Editing a nanobody against a Selenomonas Gp49-like protein

The target was a Gp49-like PF05973 family protein from Selenomonas: MNPVYEILMTEEVDDYIASLDEHAMTNKEAKQQLKRLYYQLELLEQLGTRAPKKICRYLRDDLWELRPGDDRIIFFVWQNGTIVLLHTFSKKSQKTPVQEIRTALRKKQQWEKDFSSR

The starting binder was this nanobody, numbered sequentially along its chain: QVQLVESGGGLVQAGDSLRLSCAASGLSFPYLTMGWFRQAPGREREFVASITRNGVTTYGTDSVKGRFAISRDNAKNTMYLQMNSLKPEDTAVYYCAAVHFGVPGGNYRYWGQGTQVTVSS

The predicted pose of the binder on its target:
Amino acid sequence: MNPVYEILMTEEVDDYIASLDEHAMTNKEAKQQLKRLYYQLELLEQLGTRAPKKICRYLRDDLWELRPGDDRIIFFVWQNGTIVLLHTFSKKSQKTPVQEIRTALRKKQQWEKDFSSR
Amino acid sequence: QVQLVESGGGLVQAGDSLRLSCAASGLSFPYLTMGWFRQAPGREREFVASITRNGVTTYGTDSVKGRFAISRDNAKNTMYLQMNSLKPEDTAVYYCAAVHFGVPGGNYRYWGQGTQVTVSS
């Protein structure tokens, strides 16, 4: 299936995926989390922010969150059909803490500065 | 964990063909963008070709484009580089590389050990 959206990610989010992949060889929960994340990313490629609300939710300030299990990935829709995964954290409550949103906004600004001519 | 192993290198004569393979372990292969790089002695490592998880290909130079073809077989967890009309200038160690999804800034996370390709006159 040809994707509608291109997915890019910060080093932090890539590190998160790499950690799941490494642990998946010996840890059943890490393996299931990795499979869940890949499924959600496939949906994000096809649907963008129209993905089901149980996996993709609007936050504020043009930020969205993907909801793989007990983890969260904050992302935004960038230019030309590109989705950028900015920041990941473990959920401690139903509401996304203000500090995580603030961190994601800083990373969005840095991304736009680093790649604005793309 | 993702491990990449190249094979198919060797010594050939100018005009010959070779096919390089890169086998990947783990669960991640269908979600990787993959590429080939090469490095000749005393030179910087050079991008040869890449293929996204969805089959979109990119080639490094016009000399490579048209002679080399990158492909992948997700059922076999393997990426290939078909190299035709080989020239002595193609002599190098060829490296397989991969990263999840897109490649911002050209950075790949996983690297193979490399396979030597030598093309004699």
């Amino acid at each position: 299936m040809n994707p509608v959206y291109e997915i890019l990610m910060t080093e932090e989010v890539d590190d998160y995926i790499a950690s799941l992949d490494e642990h998946a060889m010996t840890n059943k929960e890490a393996k299931q989390q990795l499979k869940r994340l890949y499924y959600q990313l496939e949906l994000l490629e096809q649907l963008g922010t129209r993905a089901p609300k149980k996996i993709c939710r609007y936050l504020r300030d043009d930020l969205w969150e993907l909801r793989p299990g007990d983890d969260r990935i904050i992302f935004f829709v960038w230019q030309n059909g590109t989705i950028v995964l900015l920041h990941t954290f473990s959920k401690k409550s139903q509401k996304t803490p203000v500090q995580e949103i603030r961190t994601a906004l800083r990373k969005k600004q840095q991304w736009e500065k680093d790649f604005s001519s793309r | 964990q993702v491990q990449l192993v190249e094979s198919g290198g060797g010594l050939v004569q100018a005009g010959d063909s070779l096919r390089l393979s890169c086998a990947a372990s783990g669960l991640s292969f269908p979600y990787l963008t993959m590429g080939w790089f090469r490095q000749a002695p005393g030179r910087e490592r050079e991008f040869v070709a890449s293929i996204t998880r969805n089959g979109v290909t990119t080639y490094g130079t016009d000399s490579v484009k048209g002679r080399f073809a990158i492909s992948r077989d997700n059922a076999k967890n393997t990426m290939y580089l078909q190299m035709n009309s080989l020239k002595p200038e193609d002599t190098a160690v060829y490296y397989c590389a991969a990263v999840h999804f897109g490649v911002p800034g050209g950075n790949y996370r996983y690297w193979g050990q490399g396979t030597q390709v030598t093309v004699s006159s």

All structures and binding outcomes here are model predictions, and experiments might show something different.

The first step combined S28M in CDR1 with H100I and R109Y in CDR3, and ranked far lower than the starting design, our initial reference. The binder's S28 had hydrogen-bonded to target D21 and Y38, H100 had contacted I17 and Y38, and R109 had formed salt bridges with D14 and D15. The variant could not be placed reliably, so we cannot apportion the blame.

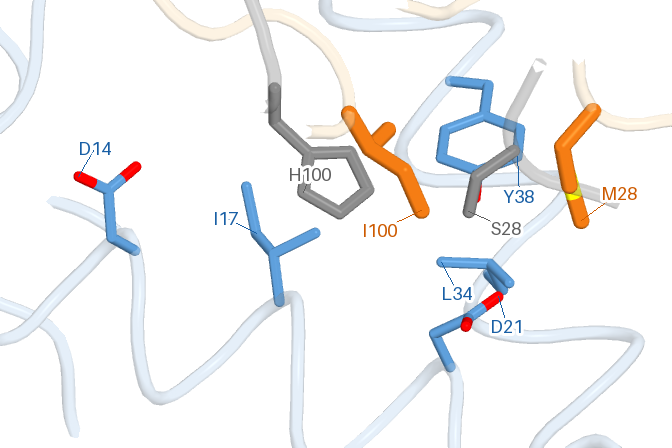
S28M and H100I near target D14, I17, D21, L34 and Y38, with old side chains gray, new ones orange and target residues blue. Each close-up shows one of several predicted models, with close polar atoms joined by dashes; some don't hold up in repeat predictions, and the text doesn't count them.

Next came S28R alone, which was predicted to bind much more weakly. Arginine lay against target L34 and Y38 but made neither of serine's hydrogen bonds. Although target D21 offered an opposite charge nearby, no salt bridge formed, which suggests that a short, well-placed hydroxyl mattered more here than charge.

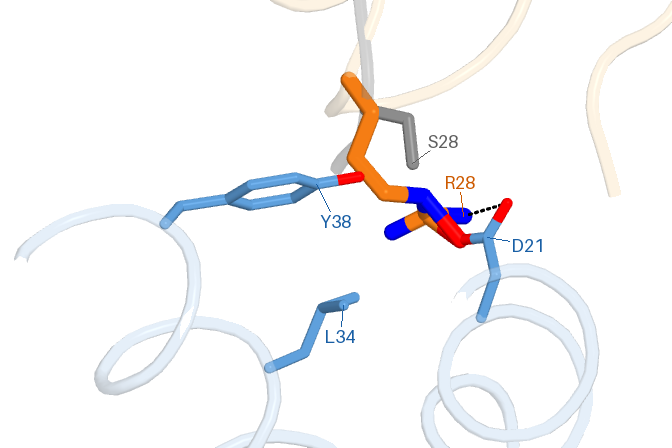
S28R with target D21, L34 and Y38.

With Y31F in CDR1 and H100R and G102D in CDR3, the modelled interface improved, and this design became the reference. The binder's F31 still rested on target Y38 and E42, though without the hydrogen bond to E42. R100 kept histidine's contacts with target I17 and Y38, reached A18, and added salt bridges to D14 and D21. D102 retained the backbone pairing with target I7 and added a hydrogen bond to that backbone, while coming close to the like charge of E6. The salt bridges looked the likeliest benefit, but this step alone could not establish that.

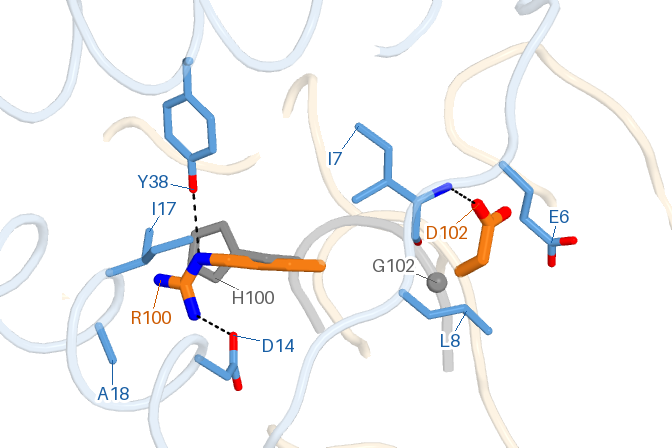
H100R and G102D with target E6, I7, D14, I17, A18 and Y38.

The reversal R100H made the modelled interaction far weaker. Histidine still touched target I17 and hydrogen-bonded to Y38, but both salt bridges vanished. With the other two edits held constant, this supported a real contribution from arginine, whose length and positive charge suit a site between two aspartates.

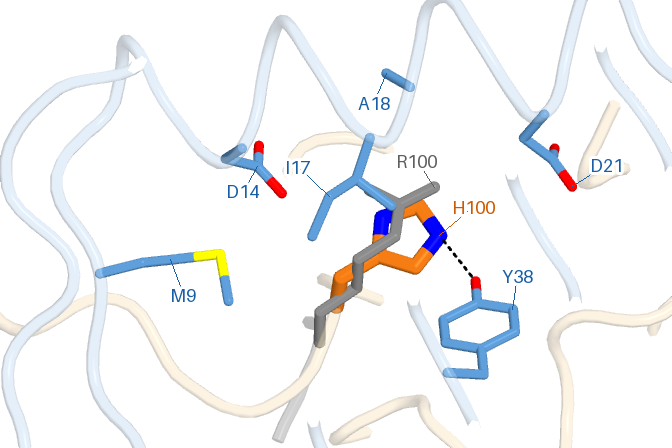
R100H with target D14, I17, A18, D21 and Y38.

V103S, in CDR3, was computed to be favorable and was carried into the reference. Valine and serine both merely grazed target L8, so the contacts do not explain the gain.

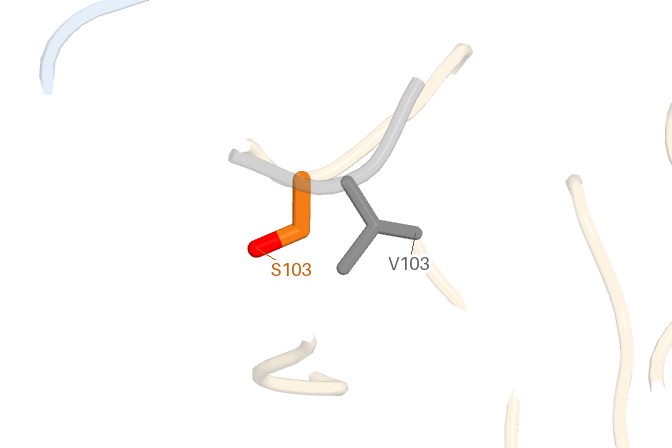
V103S, with no target residue close enough to be drawn.

We then come to F31I, R100K and P104W, which together ranked far lower and gave no dependable model of the complex. Isoleucine removed the ring beside target Y38, and lysine kept the charge at binder position 100 with fewer hydrogen-bond donors. Tryptophan added bulk where CDR3's proline had met target L8, W111 and F115. Any of these could have been responsible.

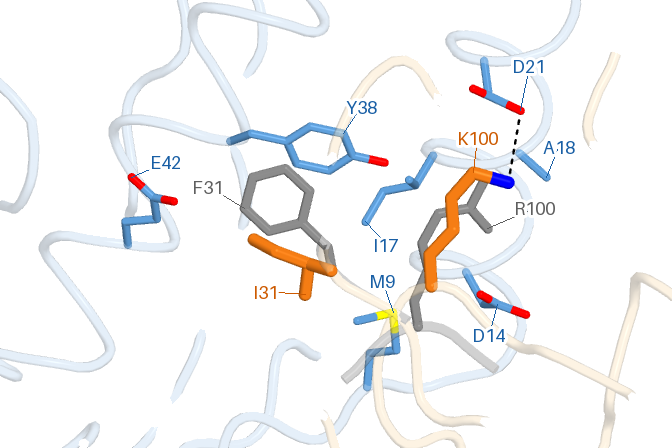
R100K and F31I with target D14, I17, D21, Y38 and E42.

L27R in CDR1, with R100Y and D102F, was predicted to bind far more weakly. The binder's L27 had leaned on target K31 and L34, so arginine risked putting two positive charges together, while tyrosine could not replace R100's salt bridges. Phenylalanine removed a negative charge near target E6, but without a trustworthy pose we cannot say whether that offered any relief.

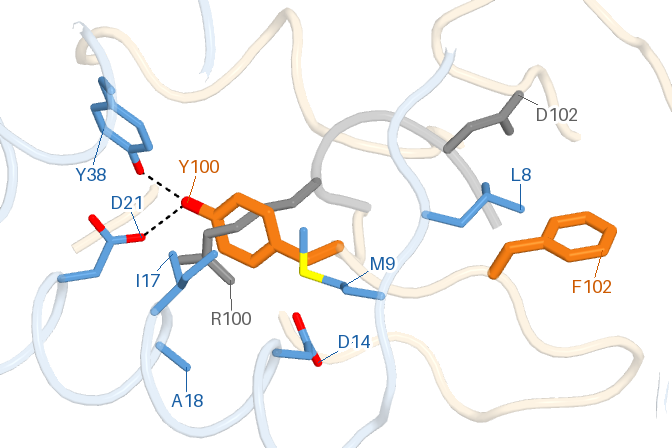
R100Y and D102F with target L8, M9, D14, I17, D21 and Y38.

Under L27E, R53G and R109N, the modelled interface deteriorated. The binder's E27 touched target L34 and made a backbone hydrogen bond to D21, but lost the contact with K31. Glycine in CDR2 gave up R53's salt bridges to target E42 and E45, and asparagine gave up R109's to D14 and D15. Losing charge pairs at two acidic patches is a plausible cause, though no edit was isolated.

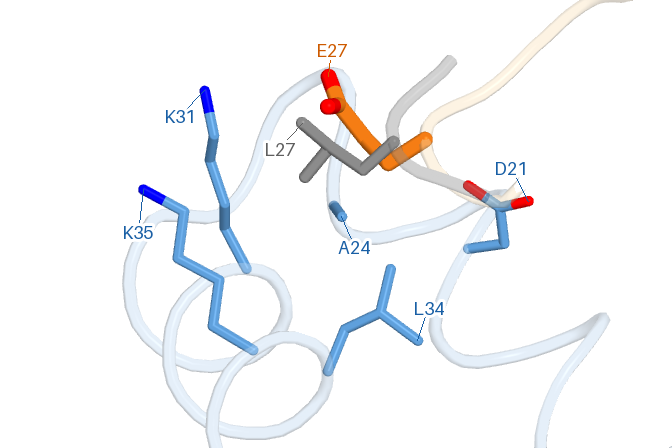
L27E with target D21, A24, K31, L34 and K35.

The single CDR3 edit F101R was computed to be strongly unfavorable. Phenylalanine had nestled among target I7, Y38, L41 and E45, whereas arginine only brushed M9. This largely hydrophobic site apparently needed a nonpolar surface, and the nearby glutamate was not enough to make a positive charge useful.

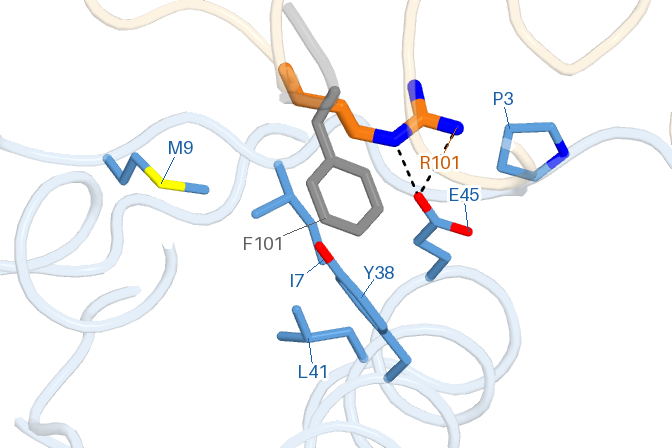
F101R with target I7, M9, Y38, L41 and E45.

The following step made S28P, F101L and R109H, and the modelled interaction became much weaker. Proline lacked the hydroxyl that had served target D21 and Y38, leucine offered less surface than the phenylalanine ring, and histidine was a shorter, mostly neutral partner for target D14 and D15. The binder's placement was uncertain, so these remain chemical expectations.

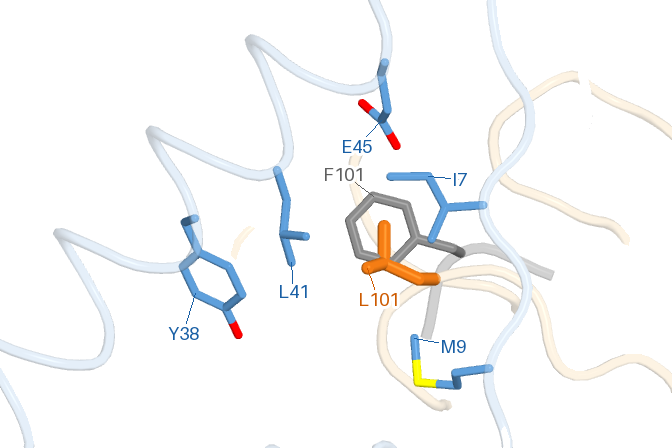
F101L with target I7, M9, Y38, L41 and E45.

Three CDR1 edits, L27D, S28Q and F31N, ranked far below the reference. They exchanged two hydrophobic side chains for polar ones and lengthened the small serine between them. That may have undone the loop's fit along target L34, Y38 and E42, but no reliable pose emerged to confirm it.

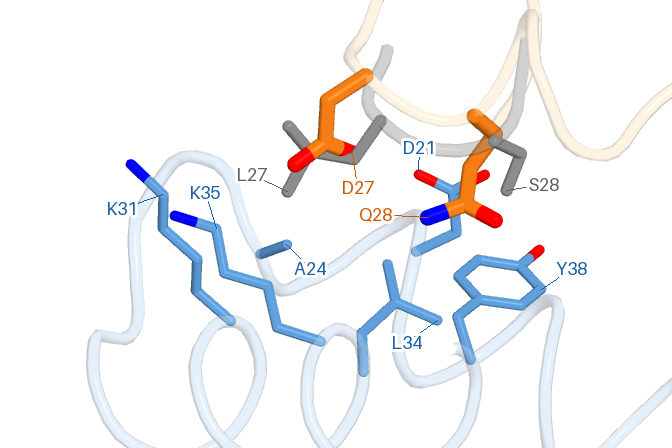
L27D and S28Q, laid onto the earlier design's pose, with target D21, K31, L34 and Y38.

N54H in CDR2, with V99T and P104A in CDR3, was predicted to bind more tightly and became the reference. Asparagine had touched only target P3. Histidine kept that contact, lay against E45, and hydrogen-bonded to both E45 and the backbone of M1. Binder position 99 had no lasting target contact before or after, and A104 met target L8, W111 and F115 as proline had. Histidine brought the most visible change, although the gain belonged to the three edits together.

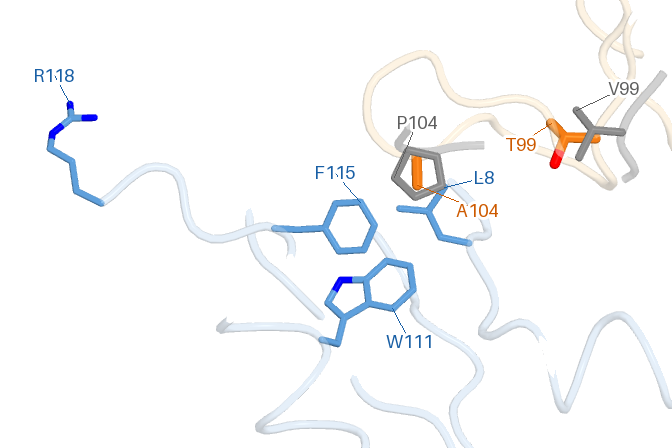
P104A and V99T with target L8, W111, F115 and R118.

With S28V, the modelled interface deteriorated sharply. Valine still touched target Y38 but could not supply the hydrogen bonds to D21 and Y38, and the neighboring binder residue L27 lost its contacts with D21 and L34. Since even a small replacement fared poorly, the hydroxyl probably helped hold this stretch of CDR1 in place.

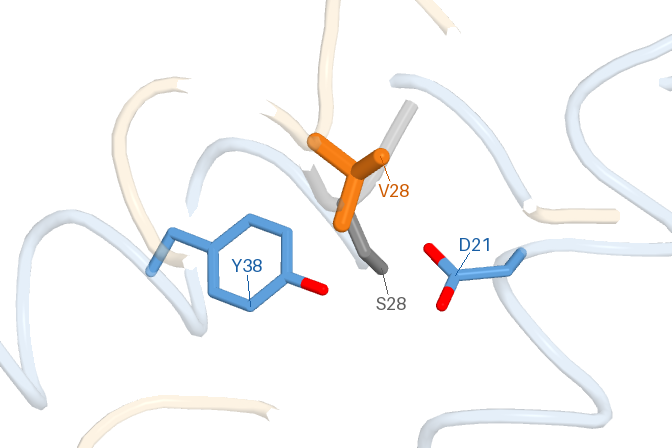
S28V with target D21 and Y38.

G26L in CDR1, joined by F101D and Y110Q in CDR3, was computed to be highly unfavorable. Binder position 26 remained at the fringe of target D21. D101 touched target L8 and hydrogen-bonded to the M9 backbone, leaving behind the site that phenylalanine had filled. Q110 lost tyrosine's packing and hydrogen bond with target D14. Losing the ring at 101 echoed F101R, though the other edits may have contributed.

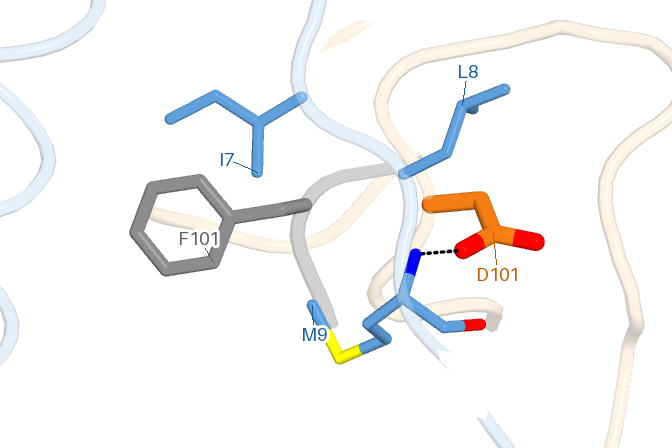
F101D, with the old binder laid onto the new pose, beside target I7, L8 and M9.

H54V on its own was predicted to bind more weakly. Valine kept the contact with target P3 but lost those with E45 and the M1 backbone. Like the original asparagine, it engaged only the proline, which suggests that histidine's value lay in reaching both hydrogen-bond partners.

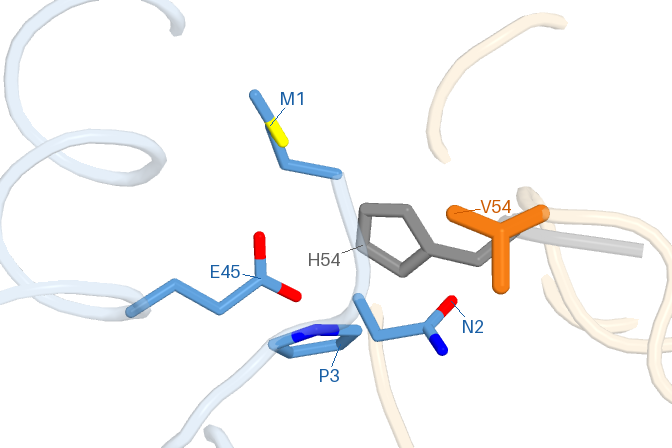
H54V with target M1, N2, P3 and E45.

After the binder edit F31K, the modelled interaction was far weaker. Lysine retained contact with target Y38 but lost E42, forming no salt bridge despite the opposite charges. The binder's L27 also lost contacts with target D21 and K31. A flat ring seems to have supported this part of the interface better than a flexible chain.

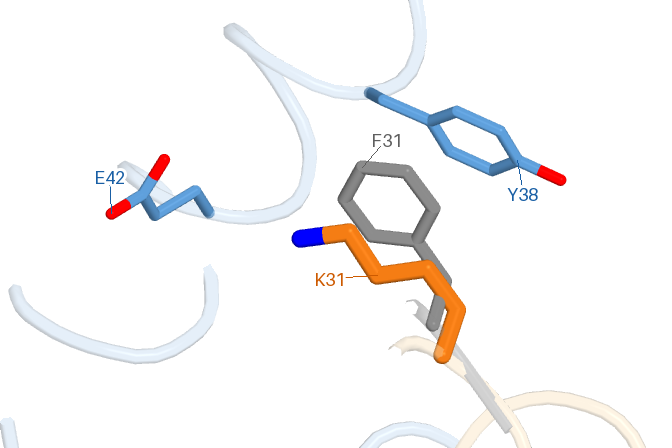
F31K with target Y38 and E42.

The combination of S28D, H54Y and R109Y ranked much lower. The binder's D28 kept a hydrogen bond to target Y38 but placed a negative charge beside D21, and R100 lost its salt bridge to that same aspartate. Y54 left target M1 and P3 for E6 and the I7 backbone, still touching E45. Y109 lost arginine's contacts with target E11 and D14. Repulsion at D21 may have been one of several costs.

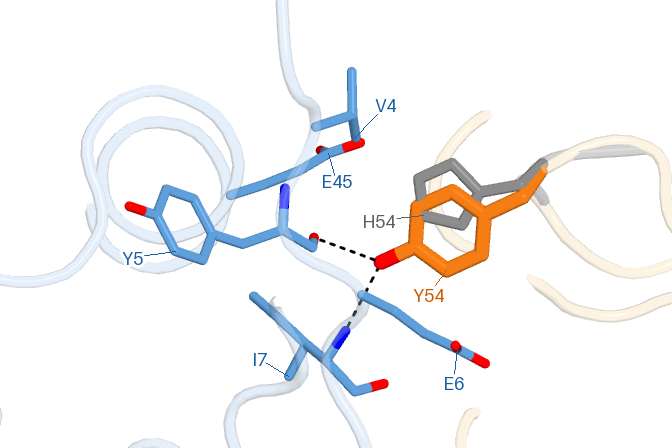
H54Y, with the old binder laid onto the new pose, beside target V4, Y5, E6, I7 and E45.

R100I lowered the predicted binding strength. Isoleucine lay against target I17 and Y38 but gave up both salt bridges, the hydrogen bond to Y38, and the contacts with M9 and A18. As with histidine, covering the hydrophobic part of the site appeared insufficient without pairing with the aspartates.

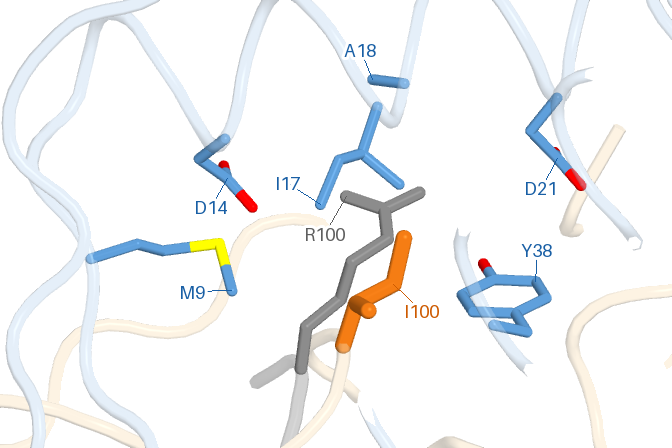
R100I with target M9, D14, I17, A18, D21 and Y38.

F31Y ranked about level with the reference, which stayed as it was. Both rings rested on target Y38 and E42, and tyrosine did not recover the hydrogen bond to E42 seen in the starting design. The ring therefore seemed to matter, while the hydroxyl made little difference.

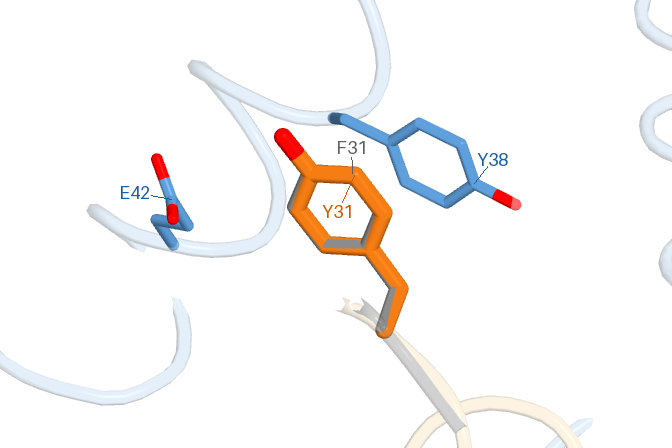
F31Y with target Y38 and E42.

The best design overall carried Y31F, N54H, V99T, H100R, G102D, V103S and P104A. It ranked far higher than the start and had a confidently predicted interface.

Its sequence was: QVQLVESGGGLVQAGDSLRLSCAASGLSFPFLTMGWFRQAPGREREFVASITRHGVTTYGTDSVKGRFAISRDNAKNTMYLQMNSLKPEDTAVYYCAATRFDSAGGNYRYWGQGTQVTVSS

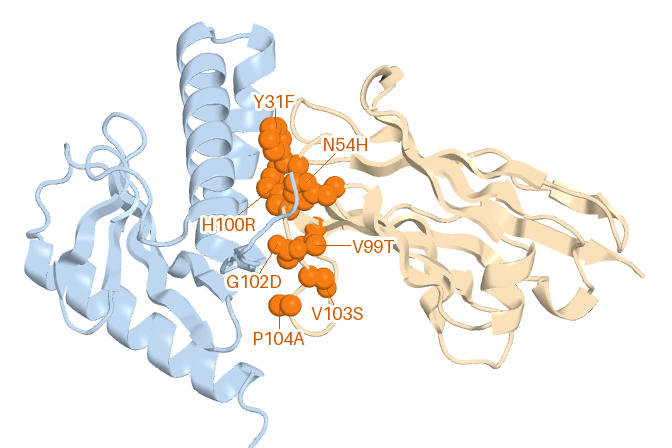
The whole final complex, with the target pale blue, the binder pale orange and the side chains that differ from the start as orange spheres.

So what does this target want? The predictions favor a binder that surrounds target Y38 and pairs with the acidic residues on either side. In CDR3, that means arginine at 100 to span target D14 and D21, and phenylalanine at 101 to fill the site lined by I7, Y38 and L41. In CDR1, they favor serine at 28 for its two hydrogen bonds and an aromatic ring at 31. In CDR2, they favor histidine at 54, reaching target M1 and E45. Serine at binder position 103 was also preferred to valine, for reasons the contacts left open.

Other binder residues supported the modelled interface but were never edited alone. L27 lay on target M25, K31 and L34, R53 paired with E42 and E45, D102 followed the I7 backbone, A104 met L8, W111 and F115, and R109 and Y110 contacted D14.

The predictions argue against replacing the binder's S28 with a bulky or nonpolar side chain, removing the charge at 100, or trading the rings at 31 and 101 for charged groups. Although this face of the target is acidic, added positive charge was favored only where it actually formed salt bridges.